Engineer: How does a minibinder hold a site where basic side chains sit beside aromatic and aliphatic ones? That is the problem posed by this ribonuclease H from Aspergillaceae.

The target sequence is: MPYKMEIFTDGGCRNNGQPGATGAAAAVFQFLNRTQTLTRYLSEAESPTSQRAELTGIIIALEEALRKYNRLYFYPYLQVTIYSDSQYAVRCMTVWRATWVQNGWRNSNGDPVANTDLLWEALQLQEEIEKNGVVHYAWIPRTQNTMADAAVNQRLDQRY

The starting binder is: DKEKELEDIRDNVDLYLLMLGLSEDSQDLLNALQEVADNYDEDDADPKVVIINKLKELGLDKYIPVVKAAASKELAEEVREAQ

The two are predicted to dock like this:
């Protein structure tokens, strides 16, 4: 019987594309009768973008899923489903990643793929989970991602 | 890190109930754990103690063995082997 984790992720960036941009990312673990919310602030020193914030949300989800799994007393087959309202992030993790592994991380213009540092980190975490599990990514509309969106905005308001 | 220990206990309760087929039949336990988590402070006692005291307060003593199993690797292994 598989152990299931349903995780809603989001990321946001204030003043995107301007000096002083700041970001935040969130992952919300939805259990039967409880949620657990994790957030991470992306300071202006990190030069965040909305795309990087969305990928960071996925990384938080994968990191915490692995941490939780490693603290279980038994190791059932793990099913992780990550929900995101970012078509970019979902496509990176489901469609474009396979192409990039084979072509040396180059886009169709021959240039290096953006955000490869984060994409590589997410890939390594997913591979660890998939030693005894599976990770699925599902796109959802923003209206179905309200808890993660609220967590991002709250973390941005906290400013650290 | 007492808050992470509390989360770990809750995750292992979920695992234990899943293995016993009791997840839907244990709603009052899950609600009690949520109440503890909503009010838990790092200055409070050990999470296991806080949970057990809450269960006694609510008249839910029947779940104390489940919480102990979820907080003890040795006891959890005994439950797994008994299946």
């Amino acid at each position: 019987m598989p152990y299931k984790m349903e995780i809603f992720t989001d990321g946001g960036c204030r003043n995107n594309g301007q000096p002083g941009a700041t970001g935040a990312a969130a992952a919300v673990f939805q259990f039967l009768n409880r949620t657990q919310t994790l957030t991470r602030y992306l300071s202006e020193a990190e030069s965040p973008t909305s795309q990087r914030a969305e990928l960071t949300g996925i990384i938080i989800a994968l990191e915490e899923a692995l941490r939780k799994y490693n603290r279980l007393y038994f190791y059932p087959y793990l099913q992780v489903t990550i929900y995101s309202d970012s078509q970019y992030a979902v496509r990176c993790m489901t469609v474009w990643r396979a192409t990039w592994v084979q072509n040396g991380w180059r886009n169709s213009n021959g240039d290096p793929v953006a955000n490869t540092d984060l994409l590589w980190e997410a890939l390594q975490l997913q591979e660890e989970i998939e030693k005894n599990g599976v990770v699925h990514y599902a796109w959802i509309p923003r209206t179905q991602n309200t808890m993660a969106d609220a967590a991002v905005n709250q973390r941005l308001d906290q400013r650290y | 890190d007492k808050e992470k220990e509390l989360e770990d206990i809750r995750d292992n309760v979920d695992l234990y109930l899943l293995m016993l087929g009791l997840s839907e039949d244990s709603q009052d336990l899950l609600n009690a754990l949520q109440e503890v988590a909503d009010n838990y402070d790092e200055d409070d006692a050990d999470p296991k103690v806080v949970i057990i005291n809450k269960l006694k307060e609510l008249g839910l003593d029947k779940y104390i063995p489940v919480v102990k199993a979820a907080a003890s690797k040795e006891l959890a292994e005994e439950v797994r082997e008994a299946q």

Analyst: Every structure and binding outcome here is computed, and none is measured. On the binder's first helix, Asp8, Asp11 and Asp14 pair with basic target residues, while Leu15 lies against the target's Tyr3, Leu72, Phe74 and Pro76. Helices two and five add contacts.

Engineer: What do the binder mutations Glu7His/Gln34Leu do?

Analyst: Predicted affinity falls. Glu7 originally rests on target Gln36, while Gln34 only grazes the target. The variant has no reliable pose, so its contacts offer no explanation.

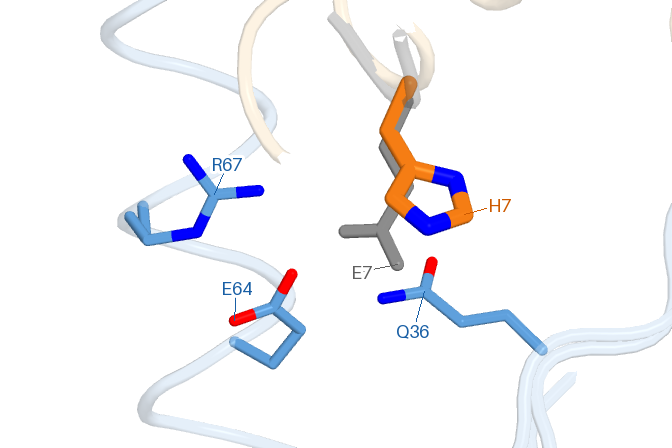
Glu7His overlaid on the earlier pose near target Gln36, Glu64 and Arg67, with the old side chain gray, the new orange and target residues blue. The close-ups each come from a single predicted structure, whose polar contacts are dashed; a bond that most other predictions lack is treated as absent in the text.

Engineer: And Glu7Ile/Asp11Glu?

Analyst: It is predicted to bind more weakly. Asp11 forms salt bridges with target Arg34 and Lys68. A longer acid may fit poorly, but the new pose is uncertain and Glu7 changes too.

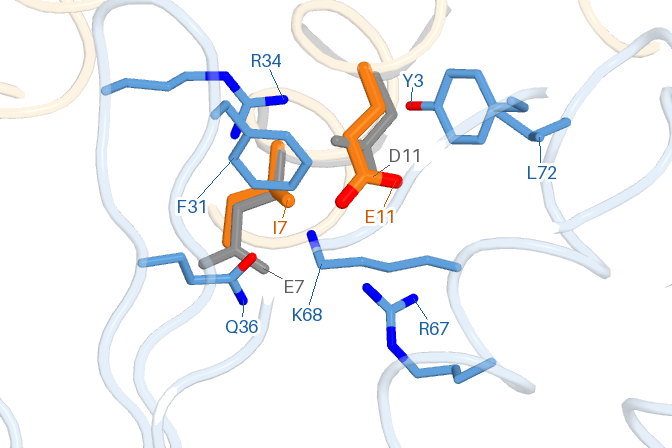
Glu7Ile/Asp11Glu on the earlier pose, near target Arg34, Gln36 and Lys68.

Engineer: What about Asn12Arg/Leu18Arg?

Analyst: Predicted affinity rises sharply, making this the incumbent. Like asparagine, Arg12 hydrogen-bonds to the backbone of target Arg71, but it bonds to target Tyr73's side chain instead of its backbone. Position 18 leaves target Met1 for Tyr3, Leu32 and the Lys4 backbone. Binder Asp14 trades its salt bridge for hydrogen bonds to target Tyr3 and the Leu32 backbone. Arginine's reach plausibly helps, though neither mutation is isolated.

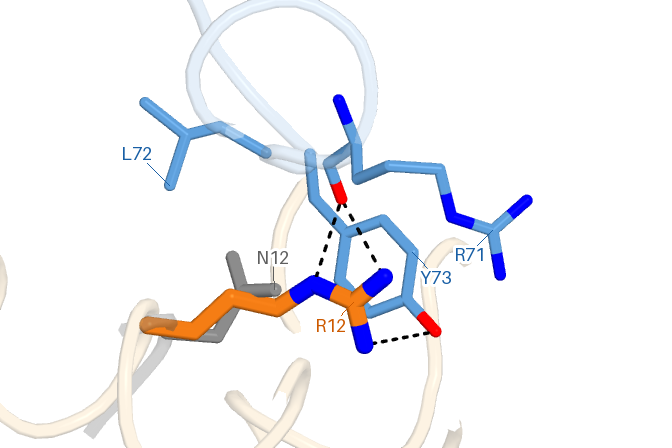
Asn12Arg beside target Arg71, Leu72 and Tyr73.

Engineer: On that incumbent, how does Arg10Asp/Arg12Val fare?

Analyst: It is predicted to bind far more weakly, with no dependable pose. Aspartate should relieve repulsion from target Arg34, but valine cannot make Arg12's side-chain hydrogen bonds, which may matter more.

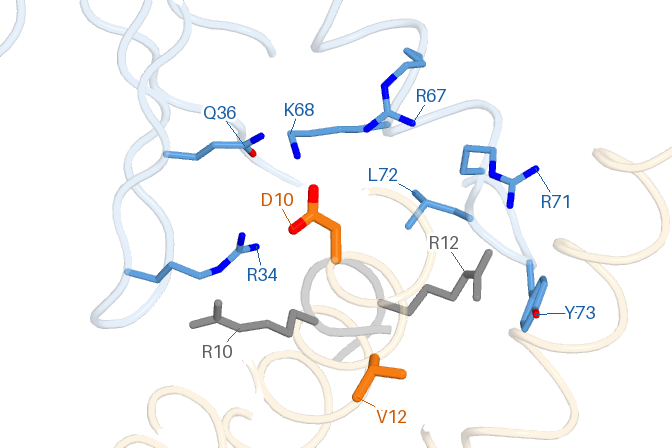
Arg10Asp/Arg12Val on the earlier pose, near target Arg34, Arg71 and Tyr73.

Engineer: And Arg10Leu/Ser72Phe/Glu78Lys?

Analyst: Predicted affinity falls steeply. Leu10 still touches target Arg34, while loop position 72 and helix-five position 78 remain marginal or out of contact. Binder Glu7 switches its salt bridge from target Arg67 to Arg34. These shifts do not clearly explain the loss.

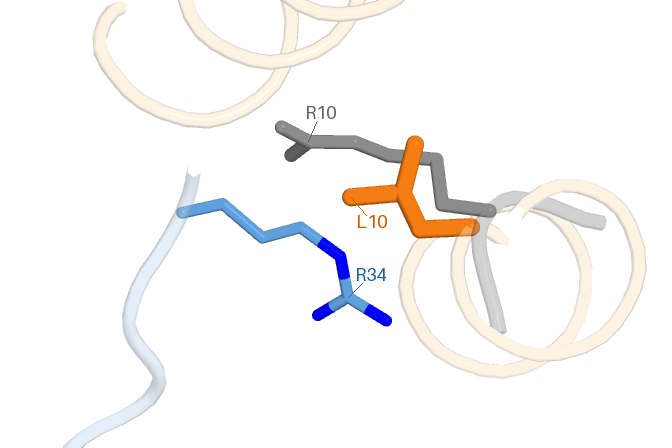
Arg10Leu beside target Arg34.

Engineer: What comes of Arg10Leu/Met19Leu/Leu33Phe?

Analyst: This variant is predicted to bind more tightly and becomes the incumbent. Leu10 rests on target Arg34 without charge repulsion, and its backbone bonds to target Asn33. Leu19 keeps target Phe74 and adds Met1. On helix two, Phe33 reaches target Asn33, where leucine had no lasting contact. Arg10Leu also appears in the previous round, so its companions evidently matter.

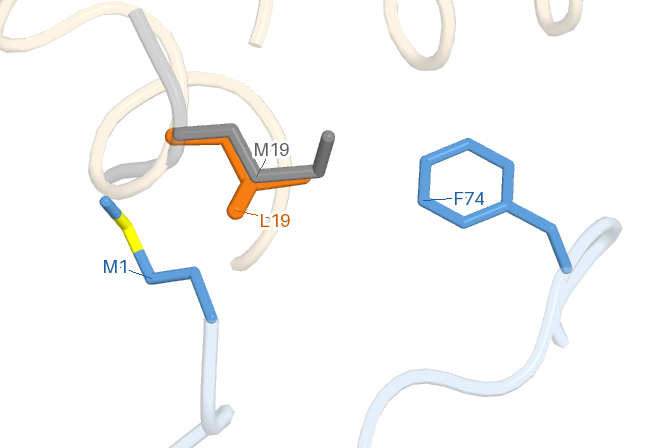
Met19Leu beside target Met1 and Phe74.

Engineer: From there, Leu30Phe/Ala70His/Ala76Leu?

Analyst: There is a large fall in predicted affinity. Positions 30 and 76 keep their partners, and His70 engages target Tyr73. However, binder Leu15 loses target Pro76, and binder Glu7 loses target Arg67. Extra bulk may unseat helix one.

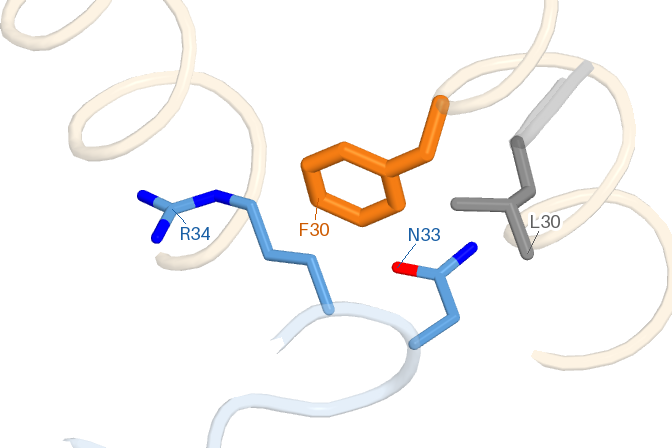
Leu30Phe near target Asn33 and Arg34, with the old binder overlaid on the new pose.

Engineer: How about Leu15Tyr/Phe33Leu?

Analyst: The pair is predicted to bind much more weakly. Tyr15 loses leucine's contact with target Leu72, and Leu33 lets go of target Asn33. A hydroxyl-bearing ring may suit the hydrophobic patch poorly, but either mutation could be responsible.

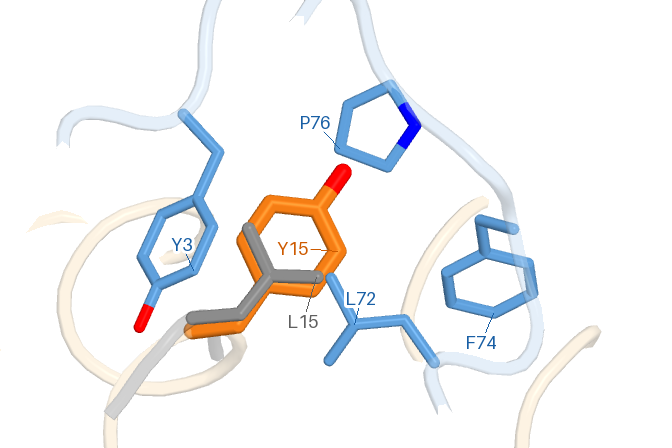
Leu15Tyr among target Tyr3, Leu72, Phe74 and Pro76.

Engineer: And Glu7Lys/Asp14Gln/Ser72Leu?

Analyst: Predicted affinity falls a long way, and no trustworthy pose emerges. Lysine puts positive charge where Glu7 pairs with target Arg67, and glutamine may disrupt Asp14's bonds to target Tyr3 and Leu32.

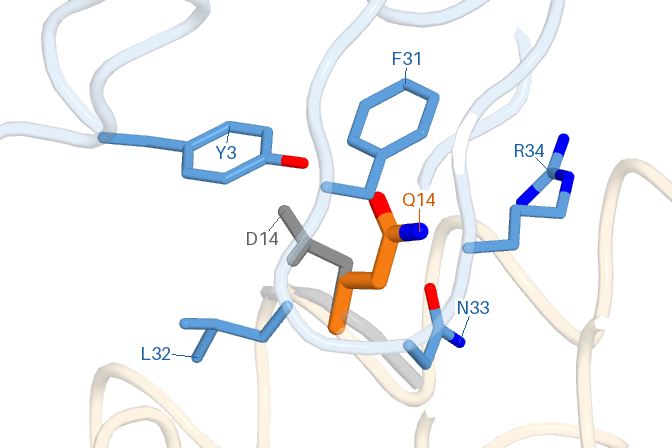
Asp14Gln on the earlier pose, near target Tyr3, Phe31 and Leu32.

Engineer: What does Arg18Pro/Leu19Pro do?

Analyst: It is predicted to bind more weakly. Position 18 loses target Tyr3 and Leu32, and position 19 loses target Met1 and Phe74. Proline lacks a backbone amide hydrogen, so helix one may also be distorted.

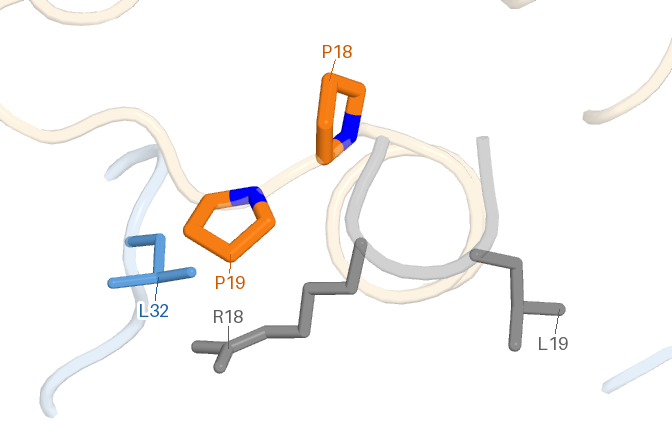
Arg18Pro/Leu19Pro near target Leu32, with the old binder overlaid on the new pose.

Engineer: And Lys73Glu/Ala76Phe, on helix five?

Analyst: Predicted affinity falls. Both positions still touch target Tyr73, and Phe76 keeps target Phe74, but binder Tyr16 and Arg80 lose that ring. The larger side chain may crowd them out.

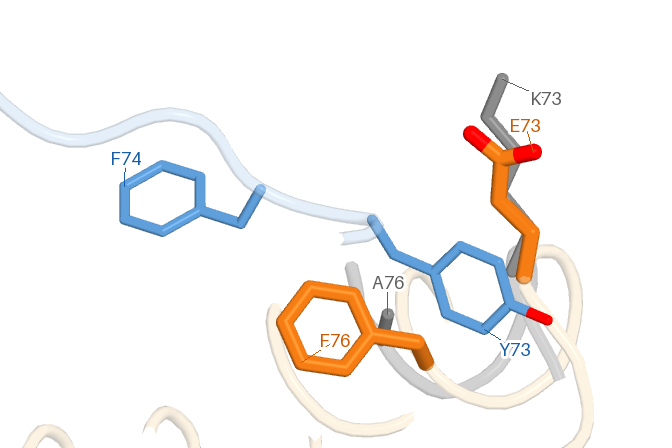
Lys73Glu/Ala76Phe beside target Tyr73 and Phe74.

Engineer: How does Tyr16Phe/Leu30Ile compare?

Analyst: It is predicted to bind more weakly than the incumbent. Phe16 retains target Phe74, though binder Leu19 loses it. Leu30 lies against target Asn33 and Arg34, whereas isoleucine only brushes that loop, perhaps because it branches closer to the backbone.

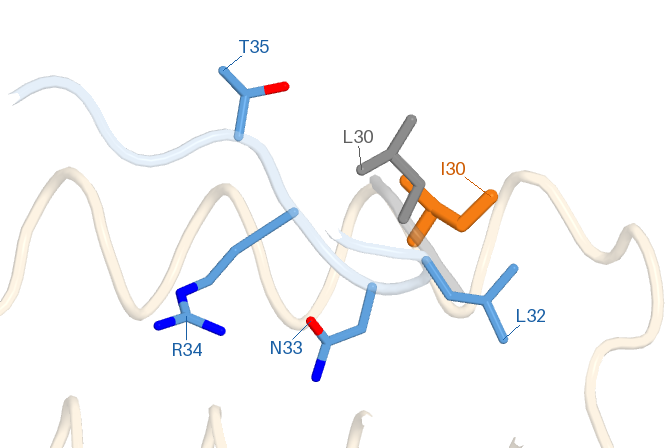
Leu30Ile near target Leu32, Asn33 and Arg34.

Engineer: What about Leu10Trp/Leu30Tyr/Ala76Ile?

Analyst: Predicted affinity falls heavily. Trp10 loses the backbone bond to target Asn33, Tyr30 loses target Arg34, and Ile76 loses target Phe74. Each larger residue gives up a partner, suggesting a poorer fit.

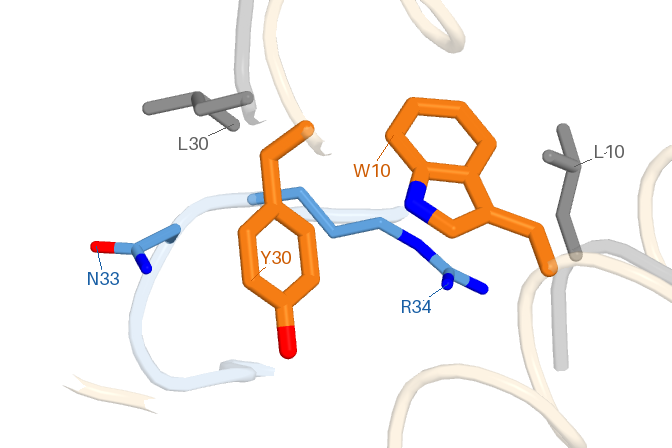
Leu10Trp/Leu30Tyr near target Asn33 and Arg34, with the old binder overlaid on the new pose.

Engineer: And Ser72Leu/Arg80Val?

Analyst: That design is predicted to bind far more weakly. Neither new residue holds the target, whereas Arg80 lies on target Phe74, probably beyond valine's reach. Binder Tyr16 also loses that ring, and binder Asp8 loses its bridge to target Arg67.

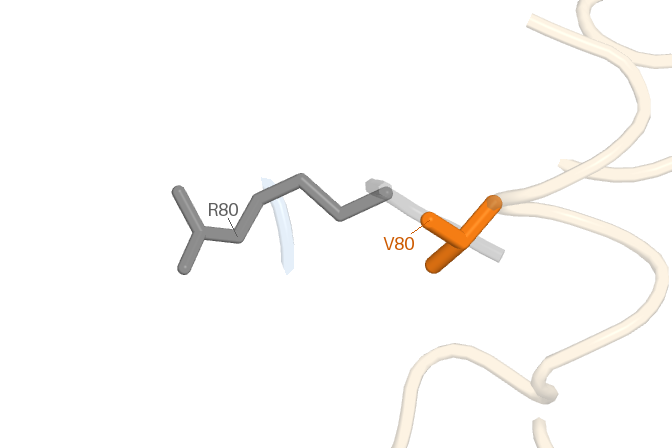
Arg80Val, with the old binder overlaid on the new pose and no target residue close enough to draw.

Engineer: What happens with Glu7Asp/Leu15Phe/Ala37Phe?

Analyst: Predicted affinity falls sharply. Phe15 keeps leucine's partners and adds target Met1, but the shorter Asp7 loses target Arg67, and Phe37 finds no steady partner. Binder Leu10 and Phe33 both release target Asn33. The local gain may come at the expense of fit elsewhere.

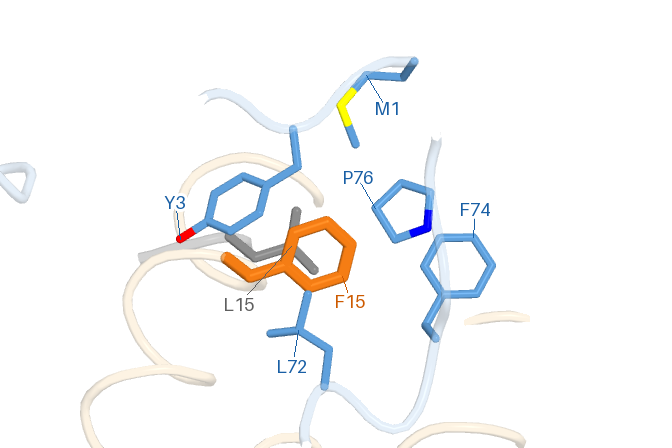
Leu15Phe among target Met1, Tyr3, Leu72, Phe74 and Pro76.

Engineer: And Asp14Gln/Phe33Asn/Ser72Gln?

Analyst: It is predicted to bind much more weakly and cannot be placed reliably. Asp14's hydrogen bonds and Phe33's contact with target Asn33 are both at risk, while Ser72 has little contact to lose.

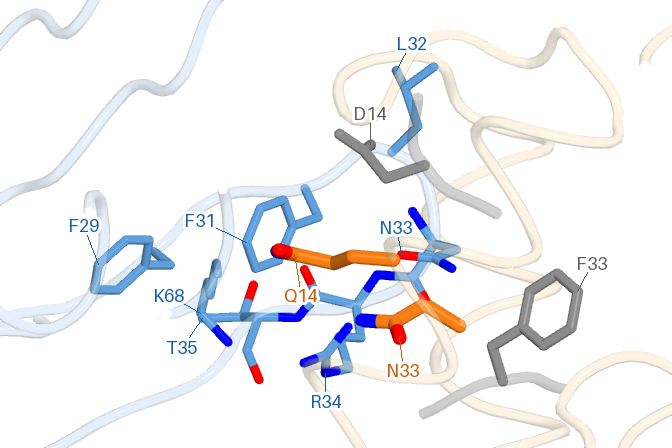
Asp14Gln/Phe33Asn on the earlier pose, near target Phe31, Leu32 and Asn33.

Engineer: How about Arg12Glu/Val13Tyr?

Analyst: Predicted affinity falls greatly, leaving the pose uncertain. Glutamate might seem to complement target Arg71, but it cannot donate Arg12's hydrogen bond to that residue's backbone. Tyrosine also adds bulk where Val13 just skims target Asn33. Either could contribute.

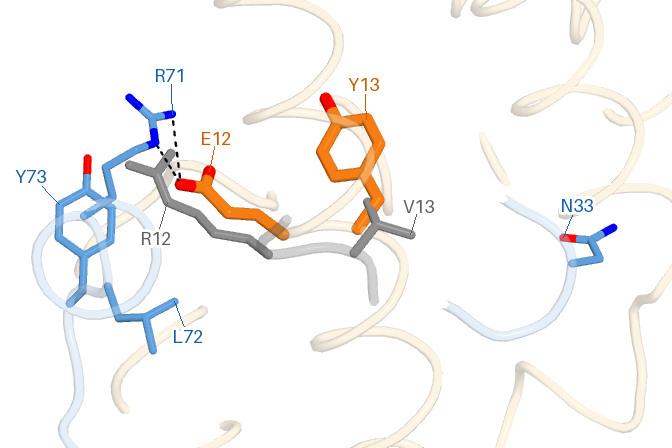
Arg12Glu/Val13Tyr near target Asn33, Arg71 and Tyr73.

Engineer: And Asp14Trp/Arg18Val?

Analyst: This pair is predicted to bind far more weakly, without a credible pose. Tryptophan probably cannot reproduce Asp14's hydrogen bonds, and valine may be too short to replace Arg18 against target Tyr3 and Leu32.

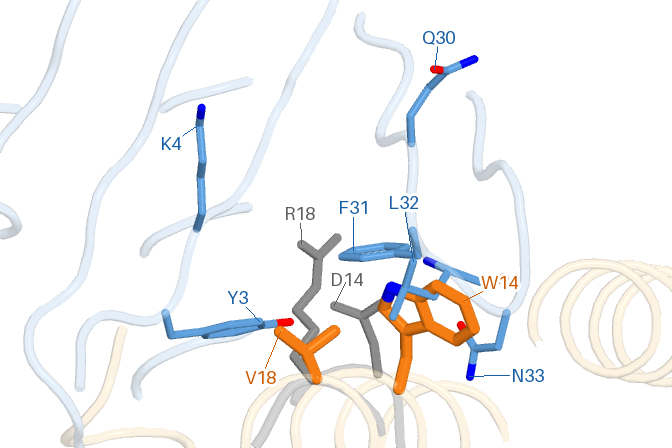
Asp14Trp/Arg18Val on the earlier pose, near target Tyr3, Phe31 and Leu32.

Engineer: Which design is best overall?

Analyst: The one carrying Arg10Leu/Asn12Arg/Leu18Arg/Met19Leu/Leu33Phe. It has a confidently modelled interface and is predicted to bind far more tightly than the start.

Its sequence is: DKEKELEDILDRVDLYLRLLGLSEDSQDLLNAFQEVADNYDEDDADPKVVIINKLKELGLDKYIPVVKAAASKELAEEVREAQ

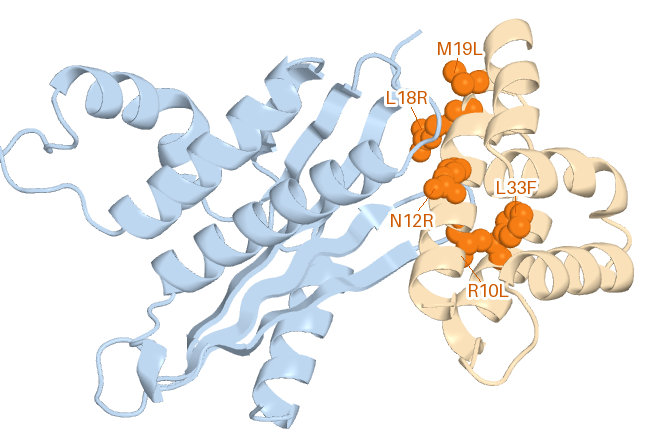
The final complex, with the target pale blue, the binder pale orange and side chains that differ from the start as orange spheres.

Engineer: So what does this target want from a binder?

Analyst: The predictions favor an interface carried by helix one, with the acids Glu7, Asp8 and Asp11 facing the target's Arg34, Arg67, Lys68 and Arg71. They favor a short aspartate at 14 bonding to target Tyr3 and the Leu32 backbone, long arginines at 12 and 18, and leucines packing at 10, 15 and 19. Alongside, binder Leu30 and Phe33 cover the target's Asn33 loop, while binder Tyr16, a small Ala76 and a long Arg80 meet target Phe74.

They disfavor prolines in helix one, replacing Glu7, Arg12 or Asp14, and extra bulk at 15, 30 or 76. Because every round combines mutations, each preference for a single position remains an inference.